# Side-chain edits in a minibinder against a DUF3396 protein

The target is a DUF3396 domain-containing protein from Burkholderiales.

Target sequence: MDKLIVTRLLELVEPLVALSISHLTATTRQKLANDDLSVNVYPNDHGGFVYVGAPPYTVPAENDMATIFEAARLAGIVWLKFDSDAAIVDGLPIFEETDPL

Starting binder sequence: SNFIEKTLEVTRAEAEAFLRNREGQMVVVRKLAELAKGLIPGPPEKYLERDPEEFMQALLFAMRLNGYRVKVEIIN

Backbone model:
Amino acid sequence: MDKLIVTRLLELVEPLVALSISHLTATTRQKLANDDLSVNVYPNDHGGFVYVGAPPYTVPAENDMATIFEAARLAGIVWLKFDSDAAIVDGLPIFEETDPL
Amino acid sequence: SNFIEKTLEVTRAEAEAFLRNREGQMVVVRKLAELAKGLIPGPPEKYLERDPEEFMQALLFAMRLNGYRVKVEIIN
């Protein structure tokens, strides 16, 4: 029993990829920070964690996020971390920042 | 490889309940949220009610990224 709970905690860590917050529009960044996205978000000071999930997949209402979700699903990624310090991914759109992060 | 170890203490009854149902998950994940103090802003009950397993994963990600490793210890 003790071994099982430790195993559950360590094994429940799903695939996560960090992405630059620059791949989100300013509006979507604000929704992420405010936990106001059409998908589940766990915000932090520099972005947040967004749950991509497993089938049946949710299609985000935010167009930029939906594009990223489709790529993540094809790559088998379950979680996204958006962060101002994370890498730019070639092939995804980049949006200029109009407001402070 | 440098990290700070934080201990999640659970009773045997809590560990067994965690494996059985959502209410048991909420008890243990609430303890983890206390251990993760402020790493995810907002009241923990919001995220617990959303999905305890999902919230637990987010808490573990947040802790790892902030240099913590969680050790689970069964008490009583």

All structures and changes in binding described here are computed predictions, not experimental observations.

## The face against the target's N-terminal end

The first candidate, R12Y+L19I, ranks lower than the starting design, which is the baseline until something outranks it. In the baseline, binder R12 forms a salt bridge with target D2, and binder L19, also on helix 1, rests against target M1 and L4. The candidate cannot be placed reliably on the target, and neither edit can be blamed alone.

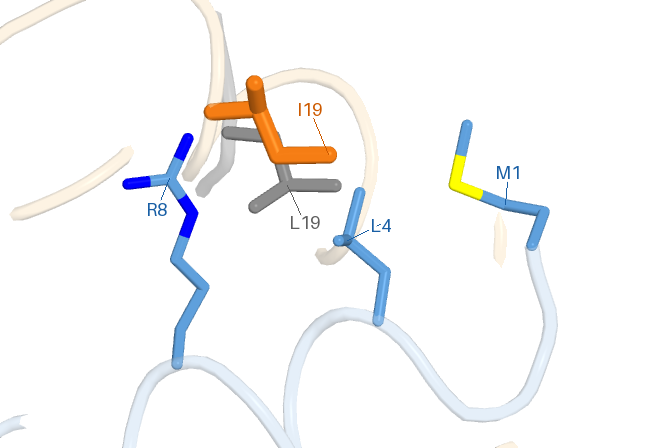
L19I beside target M1, L4 and R8, with the old side chain in gray, the new one in orange and target residues in blue. Each close-up shows one of several predicted models, with close polar atoms joined by dashes; a bond that most other predictions lack is treated as absent in the text.

R12K+L39F leaves predicted affinity about the same, and is not kept. Lysine preserves the charge but not the bridge to target D2, and binder Q57 loses contact with target L12. Binder loop residue 39 only grazes target P43 and N44 with either side chain. This suggests that the bridge is dispensable.

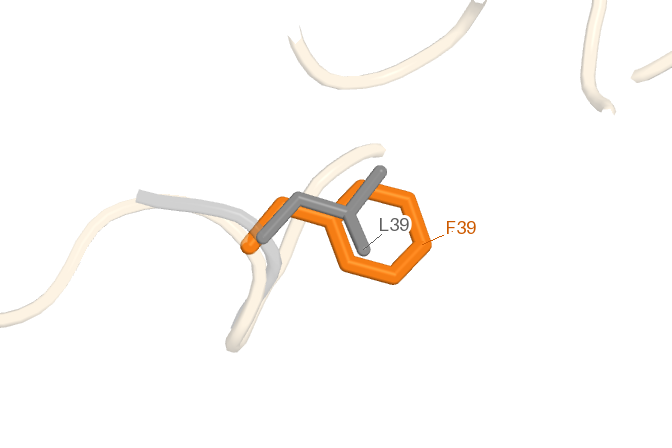
L39F, with no target residue near enough to be drawn.

M56Y brings a large predicted loss. The methionine, on binder helix 4, lies against target L9 and L12, while the tyrosine version has no dependable binding geometry. A flexible, nonpolar chain probably fits against these leucines more easily than a rigid ring with a polar tip.

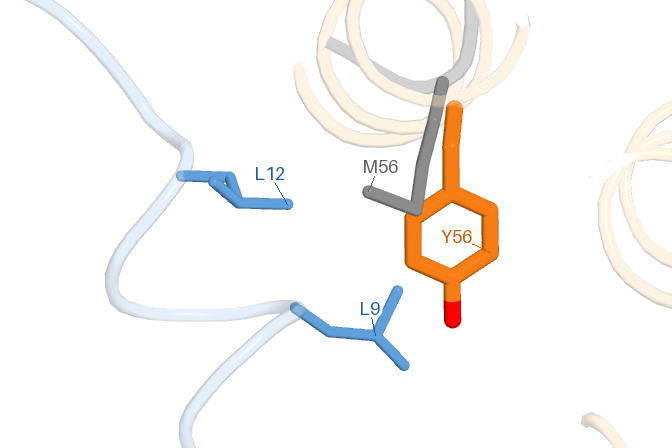
M56Y laid onto the baseline's pose, with target L9 and L12.

With I74V, the predicted effect is neutral, so isoleucine stays. This residue on binder strand 2 trades contact with target D2 for K3, and binder E16 and L19 both come away from target M1. Those contacts at the tip of the target chain seem to count for little.

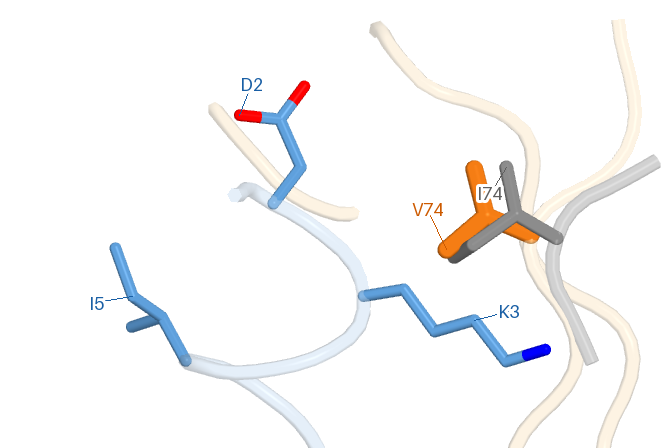
I74V with target D2, K3 and I5.

Predicted affinity is much lower for L19P+D51S. In the baseline, binder L19 touches target M1 and L4, whereas binder loop residue D51 hardly reaches target Y42. The candidate's own contacts are uncertain. Proline lacks a backbone NH and could disrupt helix 1, though its effect is not separated from that of D51S.

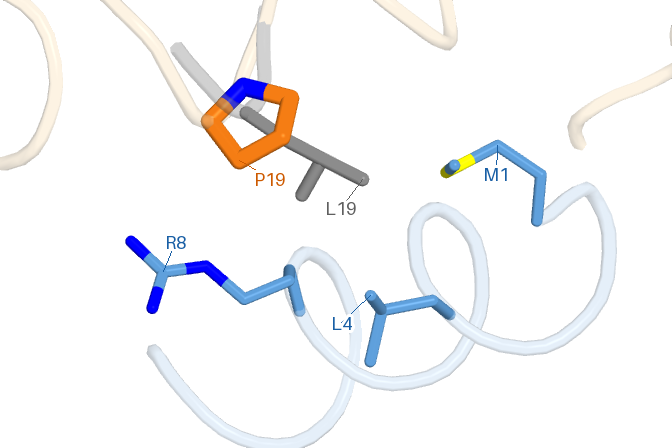
L19P superimposed on the baseline's pose, near target M1, L4 and R8.

## The aromatic patch and the binder's strand 2

F18W+E54M ranks far lower. Binder F18 on helix 1 normally contacts target I5. Binder E54 on helix 4 hydrogen-bonds to target N40 and Y42 and also lies against Y51 and W79. Extra bulk at 18 or lost hydrogen bonding at 54 could be responsible, but there is no trustworthy model of the new complex to inspect.

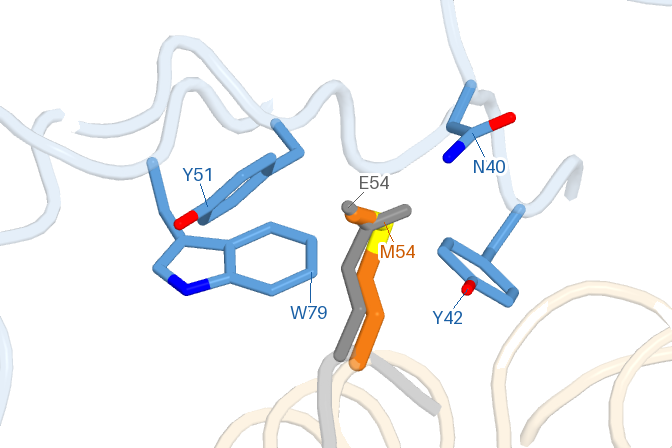
E54M among target N40, Y42, Y51 and W79.

For I74T, the predicted effect is strongly negative. The isoleucine touches target D2, and the threonine version has no well-defined placement. Since the similarly sized valine is tolerated, that one contact does not explain the result.

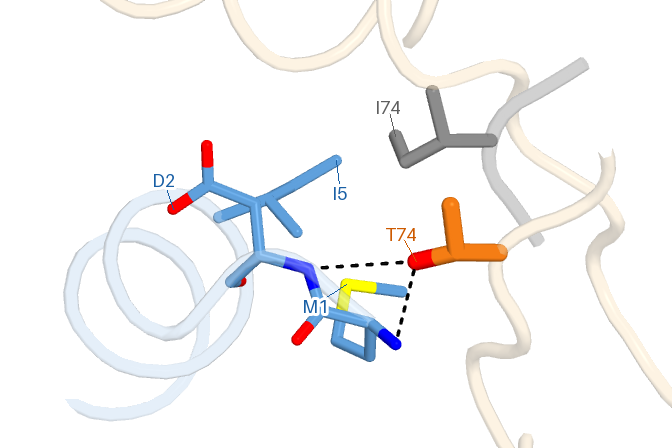
I74T with target M1, D2 and I5.

E54L gives a predicted loss. Leucine still fits against target N40, Y42, Y51 and W79, but cannot make glutamate's hydrogen bonds to the first two. Binder E16 and L19 also lose target M1, and binder I40 loses target Y42. The likely lesson is that this site needs a polar group as well as packing, despite its aromatic surroundings.

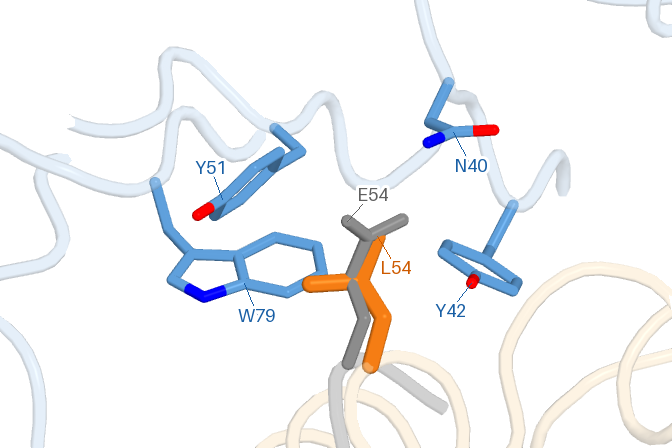
E54L surrounded by target N40, Y42, Y51 and W79.

F55W lowers predicted affinity sharply. The phenylalanine on binder helix 4 leans on target Y42, and with tryptophan the binder's position becomes uncertain. The larger double ring may not fit beside a tyrosine that binder I40, Y47, E54 and A58 already crowd around.

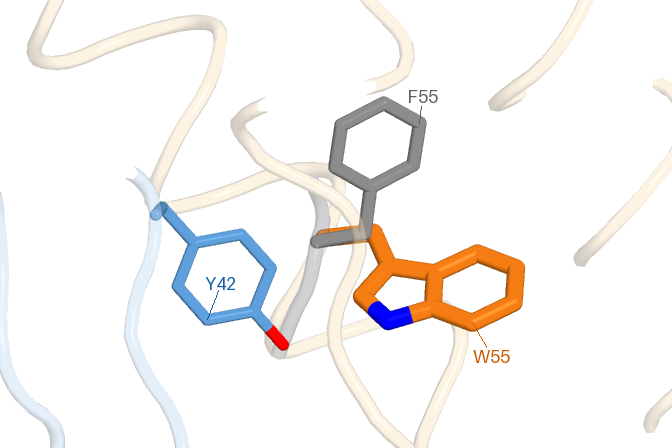
F55W laid onto the baseline's pose, beside target Y42.

R50I+M56Y also comes with a large predicted loss. Binder R50, on helix 3, forms a salt bridge with target D35, touches target N40 and hydrogen-bonds to the backbone of target V41. Isoleucine can supply neither polar interaction, and no reliable complex emerges. However, M56Y ranks far lower by itself, so this pair says little about position 50.

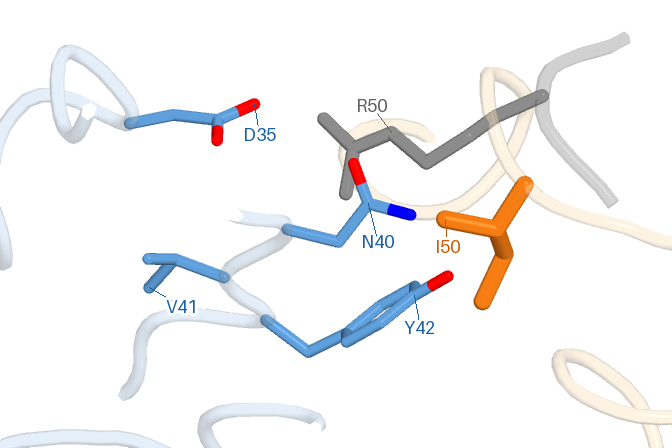
R50I superimposed on the baseline's pose, with target D35, N40, V41 and Y42.

Y47F ranks much lower than the baseline. The tyrosine on binder helix 3 sits against target Y42, and removing only its hydroxyl leaves the binding geometry unresolved. Phenylalanine should offer similar ring packing, so that contact does not account for the loss. A polar or structural role for the hydroxyl is possible.

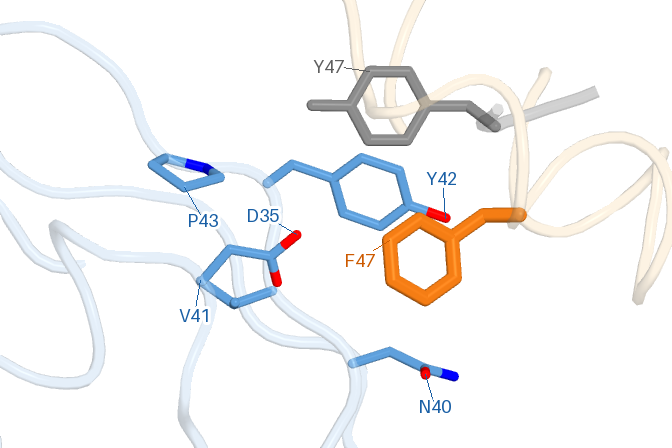
Y47F near target D35, N40, V41, Y42 and P43.

The predicted effect of R50Q is strongly negative, and here position 50 changes alone. Glutamine can donate hydrogen bonds, but it is shorter than arginine and uncharged. Its contacts cannot be assigned with confidence, but the outcome suggests that engaging both target D35 and the V41 backbone takes arginine's reach and charge.

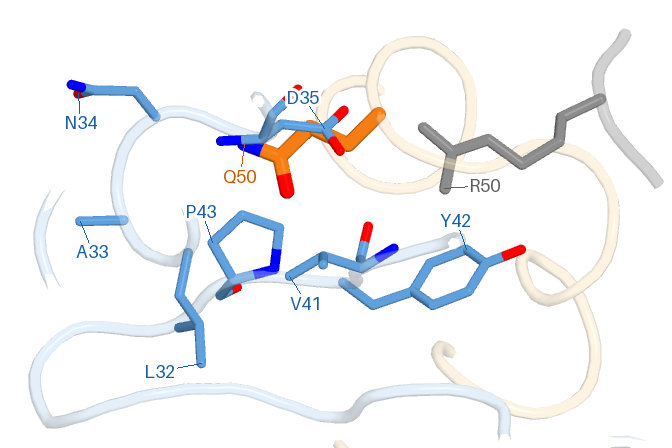
R50Q laid onto the baseline's pose, with nearby target residues including D35, V41, Y42 and P43.

V72Y produces a large predicted loss. The valine on binder strand 2 nestles against V6 and L9 of the target's N-terminal helix. The candidate has no convincing placement, plausibly because tyrosine is too big for the space between strand and helix.

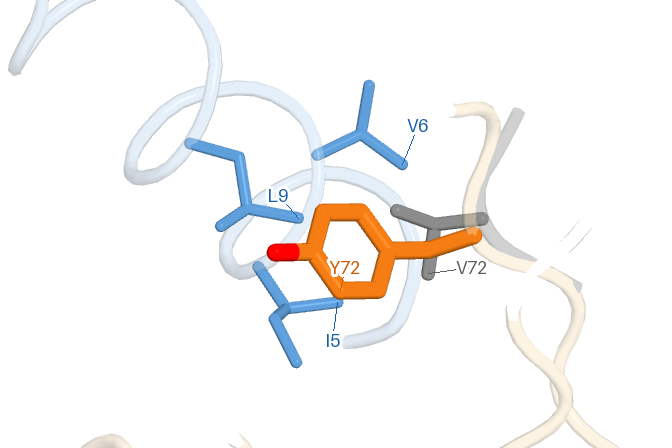
V72Y superimposed on the baseline's pose, facing target I5, V6 and L9.

## Helix 4 and the contacts on its flanks

L65F produces a large predicted gain and becomes the baseline. Leucine at this position on binder helix 4 touches target F49 and K81. Phenylalanine keeps both and also reaches target L16, although binder P41 loses contact with target P43. The broader ring probably covers this nonpolar part of the target's sheet more completely.

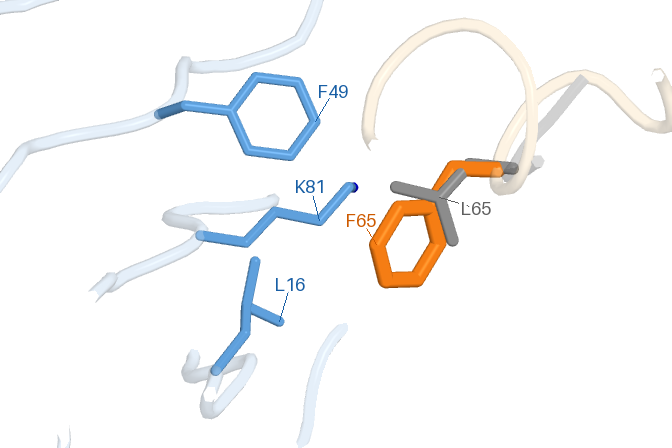
L65F with target L16, F49 and K81.

Added to that baseline, R12E+E54Q ranks higher, and both edits are carried forward. Binder E12 gives up the bridge to target D2 and merely brushes target M1. Binder Q54 keeps the hydrogen bonds to target N40 and Y42 and the packing against Y51 and W79, while binder E53 picks up a salt bridge to target R8. A neutral amide may be cheaper to bury among aromatic rings than a carboxylate, but neither edit is tested alone, so the credit belongs to the pair.

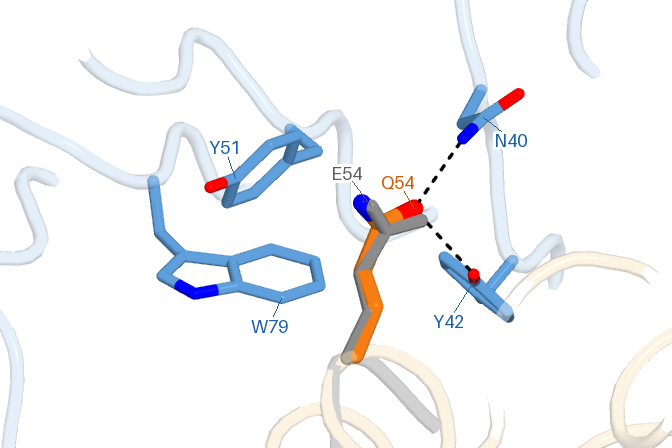
E54Q among target N40, Y42, Y51 and W79.

I74K makes no appreciable difference to predicted affinity, and the baseline stands. Lysine drops the contact with target D2 and finds no lasting partner. Binder E53 loses its bridge to target R8, and binder V72 loses target L9. Position 74 apparently need not touch the target in this background, which leaves the threonine result unexplained.

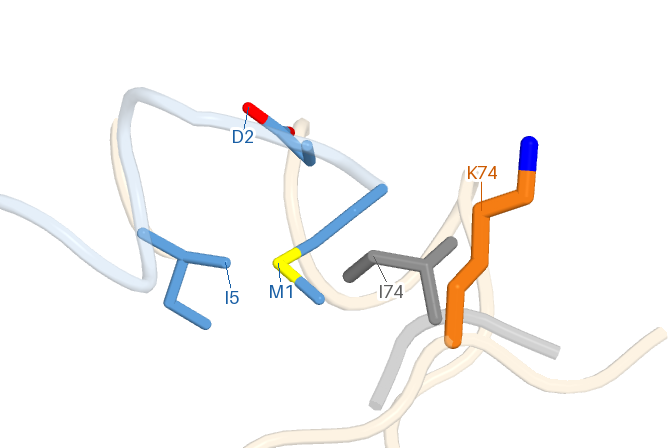
I74K near target M1, D2 and I5.

With F65M, predicted affinity is far lower. Methionine still meets target F49 and K81 but misses L16, and binder V72 separates from target V6 and L9. Being long and hydrophobic does not seem sufficient here, perhaps because a flexible chain lacks the ring's broad, flat surface.

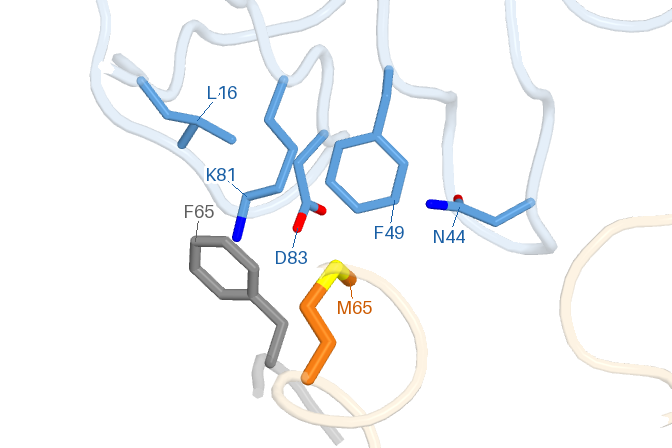
F65M with target L16, N44, F49, K81 and D83.

F65L, a return to the starting residue, gives a large predicted loss. Leucine loses target L16 and only skims N44, F49 and K81. Other contacts shuffle: binder L19 replaces A15 against target I5, binder P41 shifts from target N44 to P43, binder M56 gains target L10, and binder E53 loses its bridge to target R8. Phenylalanine thus outranks leucine in two backgrounds, and it stays.

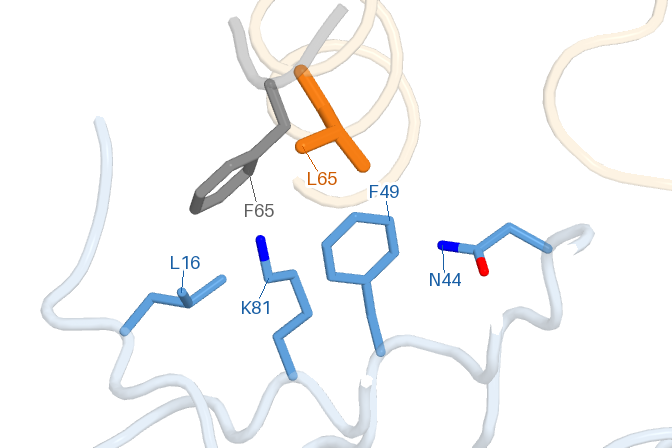
F65L with target L16, N44, F49 and K81.

## The loop beside target P43, N44 and D45

For P41K, the predicted effect is positive, and the edit is kept. Proline in this binder loop touches only target N44. Lysine lies against both P43 and N44, forms a salt bridge with target D45, and makes a backbone-to-backbone hydrogen bond with target P43. Replacing proline frees a backbone NH and loosens the loop's geometry, so the gain may come from the main chain as well as the charge.

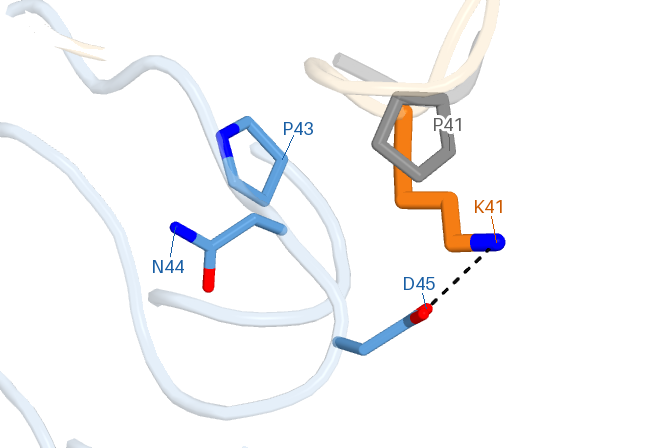
P41K beside target P43, N44 and D45.

## What the target wants from a binder

The best design of the series is R12E+P41K+E54Q+L65F. It ranks far higher than the start, and its interface is predicted with confidence.

Final binder sequence: SNFIEKTLEVTEAEAEAFLRNREGQMVVVRKLAELAKGLIKGPPEKYLERDPEQFMQALLFAMRFNGYRVKVEIIN

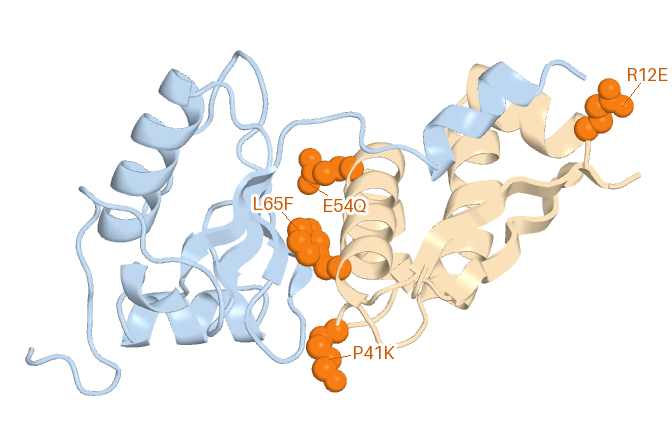
The whole final complex, with the target in pale blue, the binder in pale orange and side chains that differ from the start as orange spheres.

The predictions favor an interface built on binder helix 4 lying across the target's aromatic strand residues. The clearest preference is for phenylalanine at binder 65, reaching target L16, F49 and K81. Binder Q57, A58, F61 and A62 complete that surface, though they are never varied. At binder 54, the favored side chain both packs and hydrogen-bonds to target N40 and Y42, with glutamine in the best design.

Beside this core, the predictions favor positive charges facing the target's loop aspartates: binder R50 for target D35, and binder K41 for target D45. Both residues also hydrogen-bond to the target backbone. Binder Y47 and F55 are best retained against target Y42, and the target's N-terminal helix is matched by modest nonpolar side chains, binder M56 and V72.

The edits to avoid, on these predictions, are larger aromatics at binder 55, 56 and 72, leucine or methionine at 65, a purely nonpolar residue at 54, and removal of the R50 charge or the Y47 hydroxyl. Proline in helix 1 is suspect too. Contacts with target D2 appear optional, although binder 74 is not a free position: valine and lysine are tolerated there, while threonine carries a large predicted loss.